Editing a nanobody against a CRM domain-containing protein

The target is a CRM domain-containing protein from Pseudomonadota: MLNLSVSQRLELKGRAHALKPVVIIGNAGLTPAVLDEIERSLKSHDLLKIRVMNDDRELRESMLQEICEVLKAGPVQHIGKMLVVYRPLQTPIAKTPKRPKGKQLTKKQLASRN

The starting nanobody, numbered sequentially rather than by an antibody scheme: EVQLLESGGGEVQPGGSLRLSCAASGFTISNKYMSWYRQAPGKQREWVSTILVKDKTEYAESVKGRFTISRDNAKNTLYLQMSSLRAEDTAVYYCAKDALGTKNFGEDAVIYWGQGTLVTVKP

The predicted pose of the binder on its target:
Amino acid sequence: MLNLSVSQRLELKGRAHALKPVVIIGNAGLTPAVLDEIERSLKSHDLLKIRVMNDDRELRESMLQEICEVLKAGPVQHIGKMLVVYRPLQTPIAKTPKRPKGKQLTKKQLASRN
Amino acid sequence: EVQLLESGGGEVQPGGSLRLSCAASGFTISNKYMSWYRQAPGKQREWVSTILVKDKTEYAESVKGRFTISRDNAKNTLYLQMSSLRAEDTAVYYCAKDALGTKNFGEDAVIYWGQGTLVTVKP
């Protein structure tokens, strides 16, 4: 997972306040399909809010940790049923037009692709 | 590389006991949904038991009171203690990691499968 400093997390929390959740984790849980959806969103947005429908705080915290481990993201915040994750957008060193890159995530390859 | 390696299967008489082990590598089993499934000859694979966050446990009705799921986080190993075994418990037993937070235990919830270990309860 990406390590965030205290000052980075504070700045990111400020940015996160206005975000609406773009991914919802429901009764099926943190499936490969949900991880795929989060990965696709992280390719377009460096900061992401995720709603978890489950009432168990410890389970939601475990989900935050697994998301960040698998997708190489940094945990920013867990308030109520909302998780906030950060991953810097990646661009090639050479200037190229940004293109959409939707990758289907596999159980073993989620974090190894940009 | 994720691997789930089961052991401890074998032949046992009715009423007997066995303990299955599942050594996990490539991920940490703590705070995950870890499960046992089984497949009898000619049958669909069925859910047996899951250990959840805070080590809460869930069991299929057919094994409740006879089987105990547990884990040792220091050894990264999942266990199934089986007692009062019956002929109907004869199956290949599979270790599995389920999707965190799933409320629908079954094959569709499984992220990683083990290879299986055979348990035979002799008539």

All structures and outcomes here are computed predictions, and none has been confirmed by experiment.

Problem: The starting nanobody is the first parent sequence. How do K103P and I111E, both in CDR3, affect it?

Solution: The variant is a far poorer predicted binder. In the parent, binder Lys103 forms a backbone-to-backbone hydrogen bond with target Asn27, and binder Ile111 rests against target Pro32. Proline lacks a backbone NH and glutamate adds charge, so either could be responsible, but the variant cannot be placed reliably on the target.

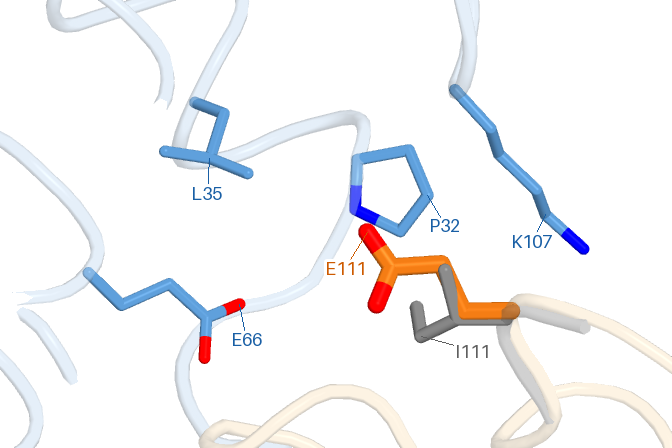
I111E is overlaid on the parent pose, with the old side chain gray, the new one orange, and target Pro32, Leu35, Glu66 and Lys107 blue. The close-ups each come from a single predicted structure, whose polar contacts are dashed; some don't hold up in repeat predictions, and the text doesn't count them.

Problem: What does I111E do alone?

Solution: It is predicted to diminish binding sharply. No dependable pose remains, probably because a carboxylate is a poor substitute for isoleucine against the nonpolar ring of target Pro32.

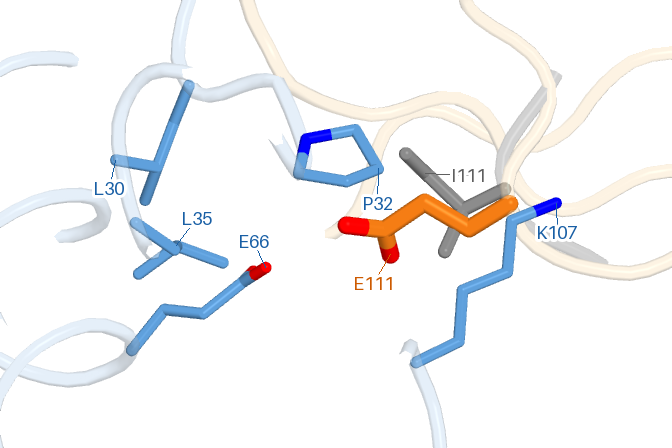
I111E is overlaid on the parent pose near target Leu30, Pro32 and Leu35.

Problem: How does the neighbouring edit V110L fare?

Solution: The variant is far inferior by the score. Binder Val110 has no consistent target contact and the variant's placement is uncertain, so contacts do not explain the loss.

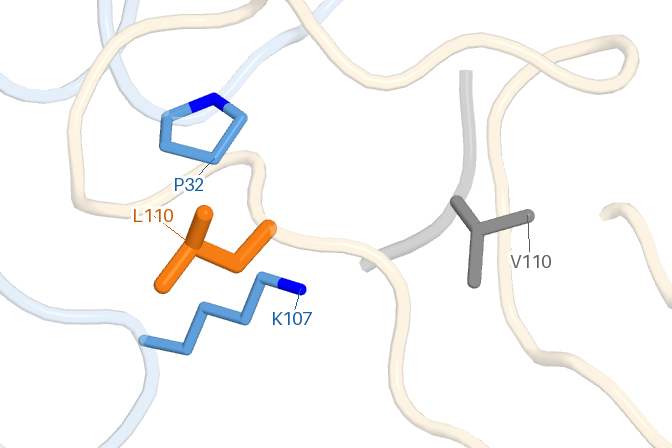
V110L is overlaid on the parent pose near target Pro32 and Lys107.

Problem: What follows from pairing K54N in CDR2 with G101V in CDR3?

Solution: The modelled interface deteriorates greatly. Binder Lys54 forms a salt bridge with target Glu58, which the neutral asparagine only grazes. Binder Gly101 brushes target Asn27, Gly29, Leu59 and Met63, whereas valine leans on target Thr31. The nanobody shifts, gaining a salt bridge to target Glu69 but losing its hydrogen bond to target Ala28. The two edits' effects cannot be separated.

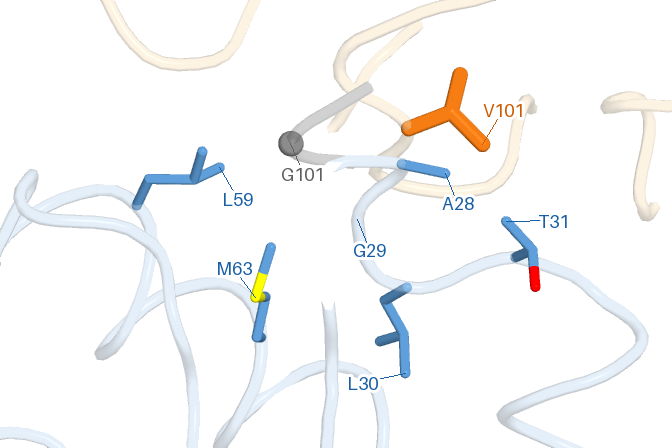
G101V is shown with target Gly29, Thr31, Leu59 and Met63.

Problem: What happens with G101F?

Solution: It is predicted to be strongly deleterious. No credible pose emerges, suggesting that an aromatic ring does not fit where glycine lies close to the target.

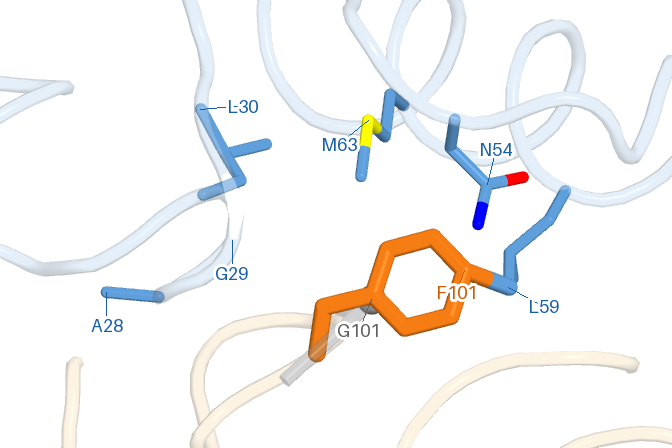
G101F is shown with target Gly29, Leu30, Leu59 and Met63.

Problem: How does G101L compare with the parent sequence?

Solution: It is a poorer predicted binder, though less severely so than G101F. Leucine meets target Thr31 and the nanobody moves. New polar contacts form with target Glu58 and Glu69, but binder Lys54 loses its salt bridge and binder Thr102 its hydrogen bond to target Ala28. Making room for the side chain appears to cost the original fit.

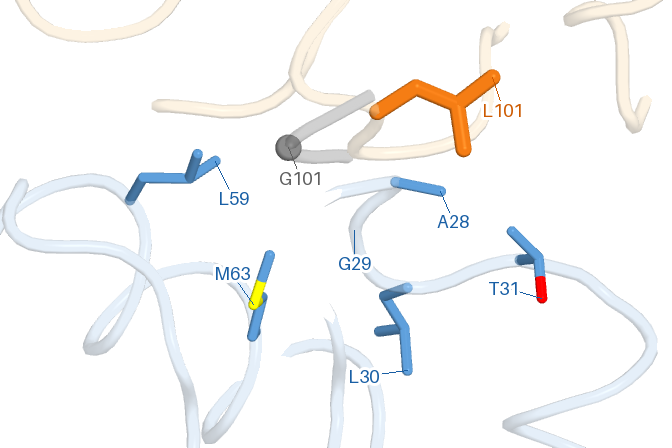
G101L is shown with target Gly29, Thr31, Leu59 and Met63.

Problem: What do the CDR3 edits A99E and I111A do together?

Solution: They are predicted to diminish binding greatly. In the parent, binder Ala99 sits against target Thr31 and binder Ile111 against target Pro32, while the variant has no reliable placement. A bulky charge at 99, lost nonpolar surface at 111, or both could be the cause.

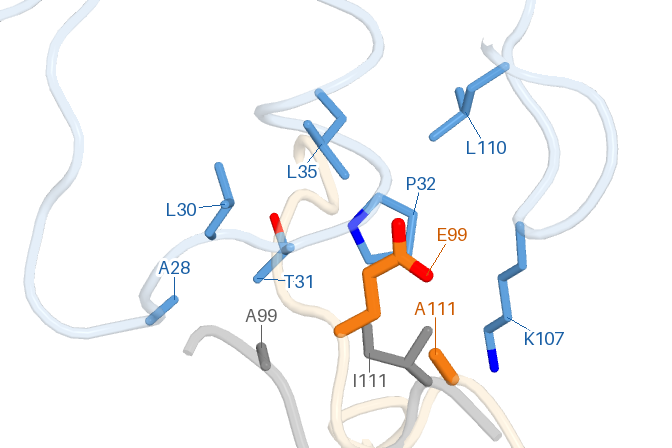
A99E and I111A are overlaid on the parent pose near target Leu30, Thr31, Pro32 and Leu35.

Problem: What is the effect of K54R in CDR2?

Solution: It is predicted to boost binding. Lysine pairs with target Glu58 alone, while arginine forms salt bridges with both Asp56 and Glu58 of the target. Its broad guanidinium group seems well suited to spanning these neighbouring acids. K54R joins the parent sequence.

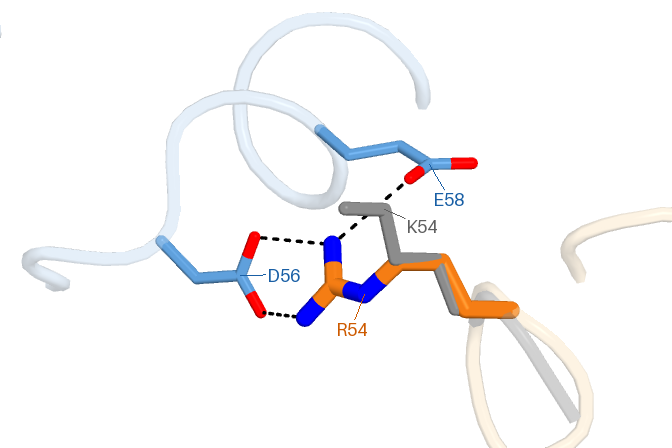
K54R is shown with target Asp56 and Glu58.

Problem: How does the new parent sequence respond to G101W?

Solution: The modelled interface deteriorates sharply. Tryptophan lies against target Thr31 and Pro32, which lose their contacts with binder Ala99 and Ile111. The backbone bond from binder Lys103 to target Asn27 also disappears. The large ring seems to compete for surface that the loop already covers.

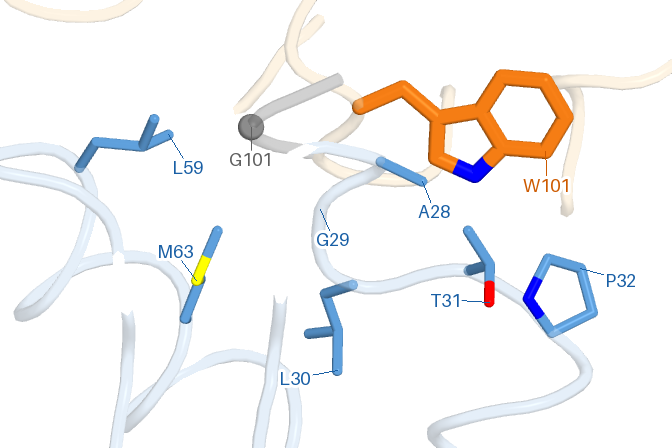
G101W is shown with target Gly29, Thr31, Pro32 and Met63.

Problem: What comes of combining N31T in CDR1 with L100Y in CDR3?

Solution: The result is a far poorer predicted binder, with no trustworthy pose. Binder Asn31 only skims target Glu58 and Ser62. Binder Leu100, however, nestles against Leu59, Ser62, Met63 and Glu66 on a target helix and makes a backbone hydrogen bond to target Leu30. A larger, more polar tyrosine there is the likelier cause, although neither edit is tested alone.

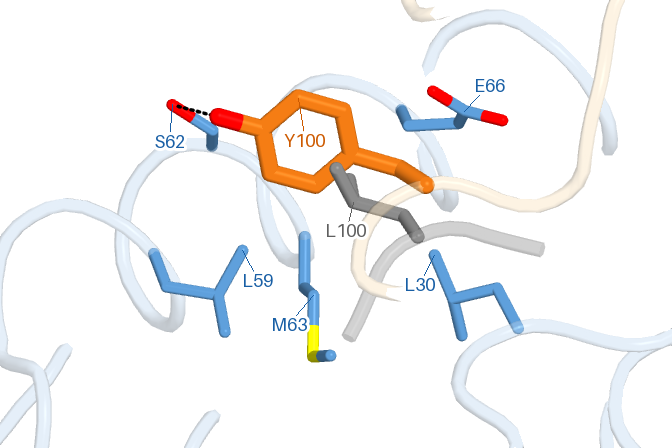
L100Y is shown with target Leu30, Leu59, Ser62, Met63 and Glu66.

Problem: What does K97G do at the start of CDR3?

Solution: The edit is predicted to be highly deleterious. Binder Lys97 forms a salt bridge with target Glu66, and the variant's pose is uncertain. Glycine removes the charge and may also loosen the loop.

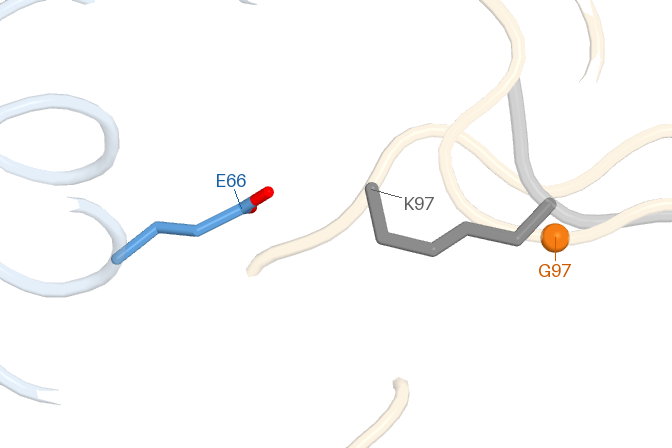
K97G is overlaid on the parent pose near target Glu66.

Problem: How does K103A fare?

Solution: It is inferior by the score. Alanine keeps the backbone hydrogen bond to target Asn27, yet the nanobody shifts. The lysine side chain may help position the loop, but the contacts do not show how.

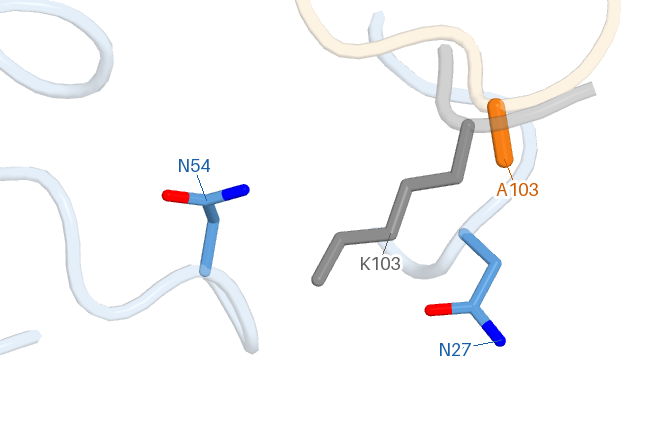
K103A is shown with target Asn27 and Asn54.

Problem: What is the outcome of K97N?

Solution: It is predicted to diminish binding severely, and no convincing pose remains. Asparagine is polar but shorter than lysine and uncharged. Together with K97G, this suggests that target Glu66 needs a positive partner that can reach it.

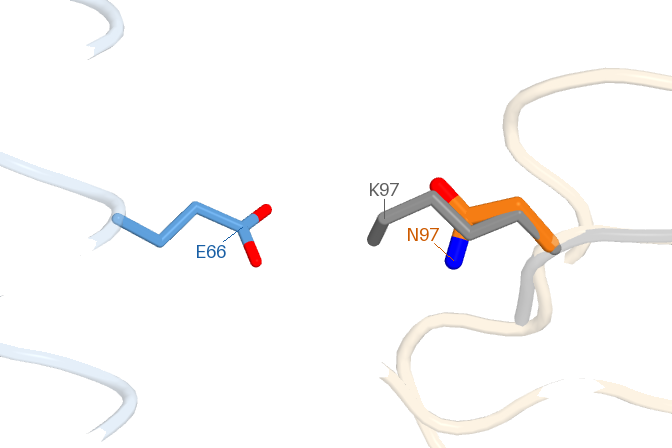
K97N is overlaid on the parent pose near target Glu66.

Problem: What happens when R54S accompanies L100T?

Solution: The variant is far inferior by the score and cannot be positioned with confidence. Serine cannot reproduce arginine's salt bridges to target Asp56 and Glu58, and threonine offers less nonpolar surface than leucine to target Leu59 and Met63. Either loss could account for the result.

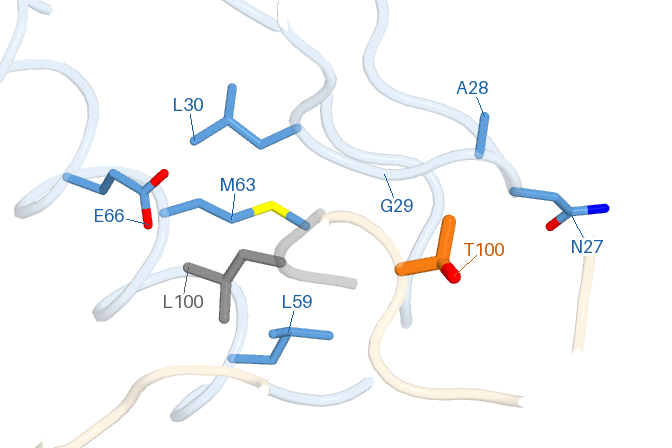
L100T is overlaid on the parent pose near target Leu30, Leu59, Met63 and Glu66.

Problem: How do V53L in CDR2 and I111L in CDR3 affect the design?

Solution: The modelled interface improves. Binder Val53 touches target Leu59, and leucine reaches Glu58 as well. At 111, leucine keeps target Pro32 and adds Thr31 and Leu35, while binder Ala99 gains contact with target Leu30. Both edits stay nonpolar and appear to extend the packing, though their shares are unknown. Both enter the parent sequence.

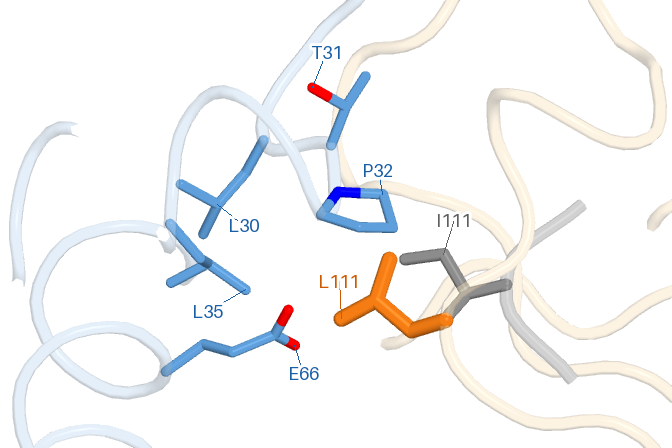
I111L is shown with target Thr31, Pro32 and Leu35.

Problem: What does D98T in CDR3 do?

Solution: It is predicted to be beneficial. Neither aspartate nor threonine makes a lasting target contact here, but binder Lys103 now rests against target Asn27 in addition to bonding with its backbone. The benefit is presumably indirect, perhaps through loop shape or the removal of a negative charge near an acidic target surface. D98T is carried forward.

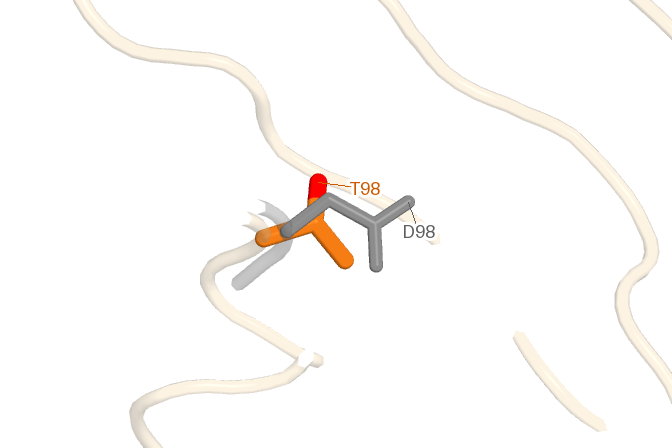
D98T is shown, with no target residue near enough to draw.

Problem: How does A99Y with K103P compare with the parent sequence?

Solution: This variant is a poorer predicted binder. Tyrosine retains alanine's contacts with target Leu30 and Thr31 and adds Pro32. Proline touches target Ala28 but gives up lysine's backbone bond and packing with Asn27, and binder Thr102 loses its hydrogen bond to target Ala28. The lost bonds may outweigh the added packing, though the edits are not isolated.

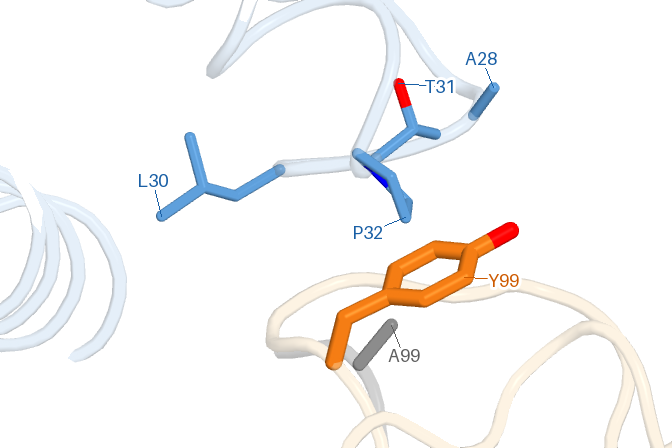
A99Y is shown with target Leu30, Thr31 and Pro32, with the parent overlaid on the variant's pose.

Problem: What follows from R54Y together with G101S?

Solution: The modelled interface deteriorates greatly. Tyrosine touches target Asp56 and Glu58 and hydrogen bonds to Asp56, but both of arginine's salt bridges are gone. Serine meets target Thr31, the CDR3 hydrogen bonds rearrange, and binder Tyr33 and Ala99 lose target Leu59 and Leu30, respectively. Lost charge at 54 and crowding at 101 are both plausible causes.

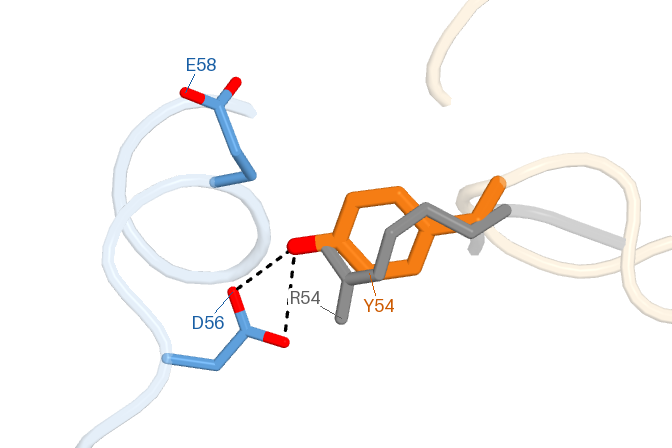
R54Y is shown with target Asp56 and Glu58.

Problem: What is the effect of T102D in CDR3?

Solution: It is predicted to be deleterious. Threonine hydrogen bonds to the backbone of target Ala28, whereas aspartate touches target Asn27 and bonds to target Asn54. Binder Lys103 loses its hold on target Asn27, and binder Ala99 leaves target Leu30. A carboxylate cannot donate a hydrogen bond as a hydroxyl can, so its new partner may draw the loop out of place.

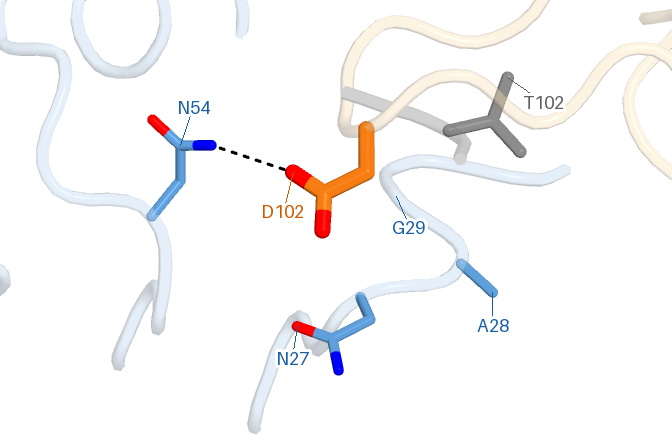
T102D is shown with target Asn27, Ala28, Gly29 and Asn54.

The best design carries V53L, K54R, D98T and I111L. It is a far better predicted binder than the start, and its interface is modelled with confidence. Its sequence is: EVQLLESGGGEVQPGGSLRLSCAASGFTISNKYMSWYRQAPGKQREWVSTILLRDKTEYAESVKGRFTISRDNAKNTLYLQMSSLRAEDTAVYYCAKTALGTKNFGEDAVLYWGQGTLVTVKP

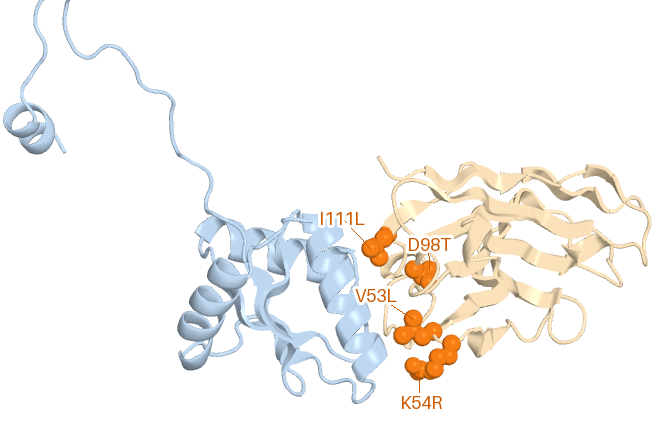
The final complex is shown with the target pale blue, the binder pale orange, and the side chains from V53L, K54R, D98T and I111L as orange spheres.

The predictions favor a binder that meets this target's acids with positive side chains. Binder Arg54 spans target Asp56 and Glu58, binder Lys97 pairs with target Glu66, and binder Lys32 pairs with target Glu69. They also favor moderately sized nonpolar residues on the target's helices: binder Leu100 against target Leu59 and Met63, binder Leu53 alongside Tyr33 at target Leu59, and binder Leu111 against target Pro32 and Leu35.

Along the target loop from Asn27 to Thr31, the predictions favor a close backbone fit, with binder Ala99, Gly101, Thr102 and Lys103 retained and threonine preferred to aspartate at 98. They disfavor every side chain tried at binder position 101, acids at 102 and 111, leucine at 110, and loss of the charge at 97. Variants that neutralize binder position 54, replace Leu100 or put proline at 103 are also poorer predicted binders, although those edits appear only in combinations.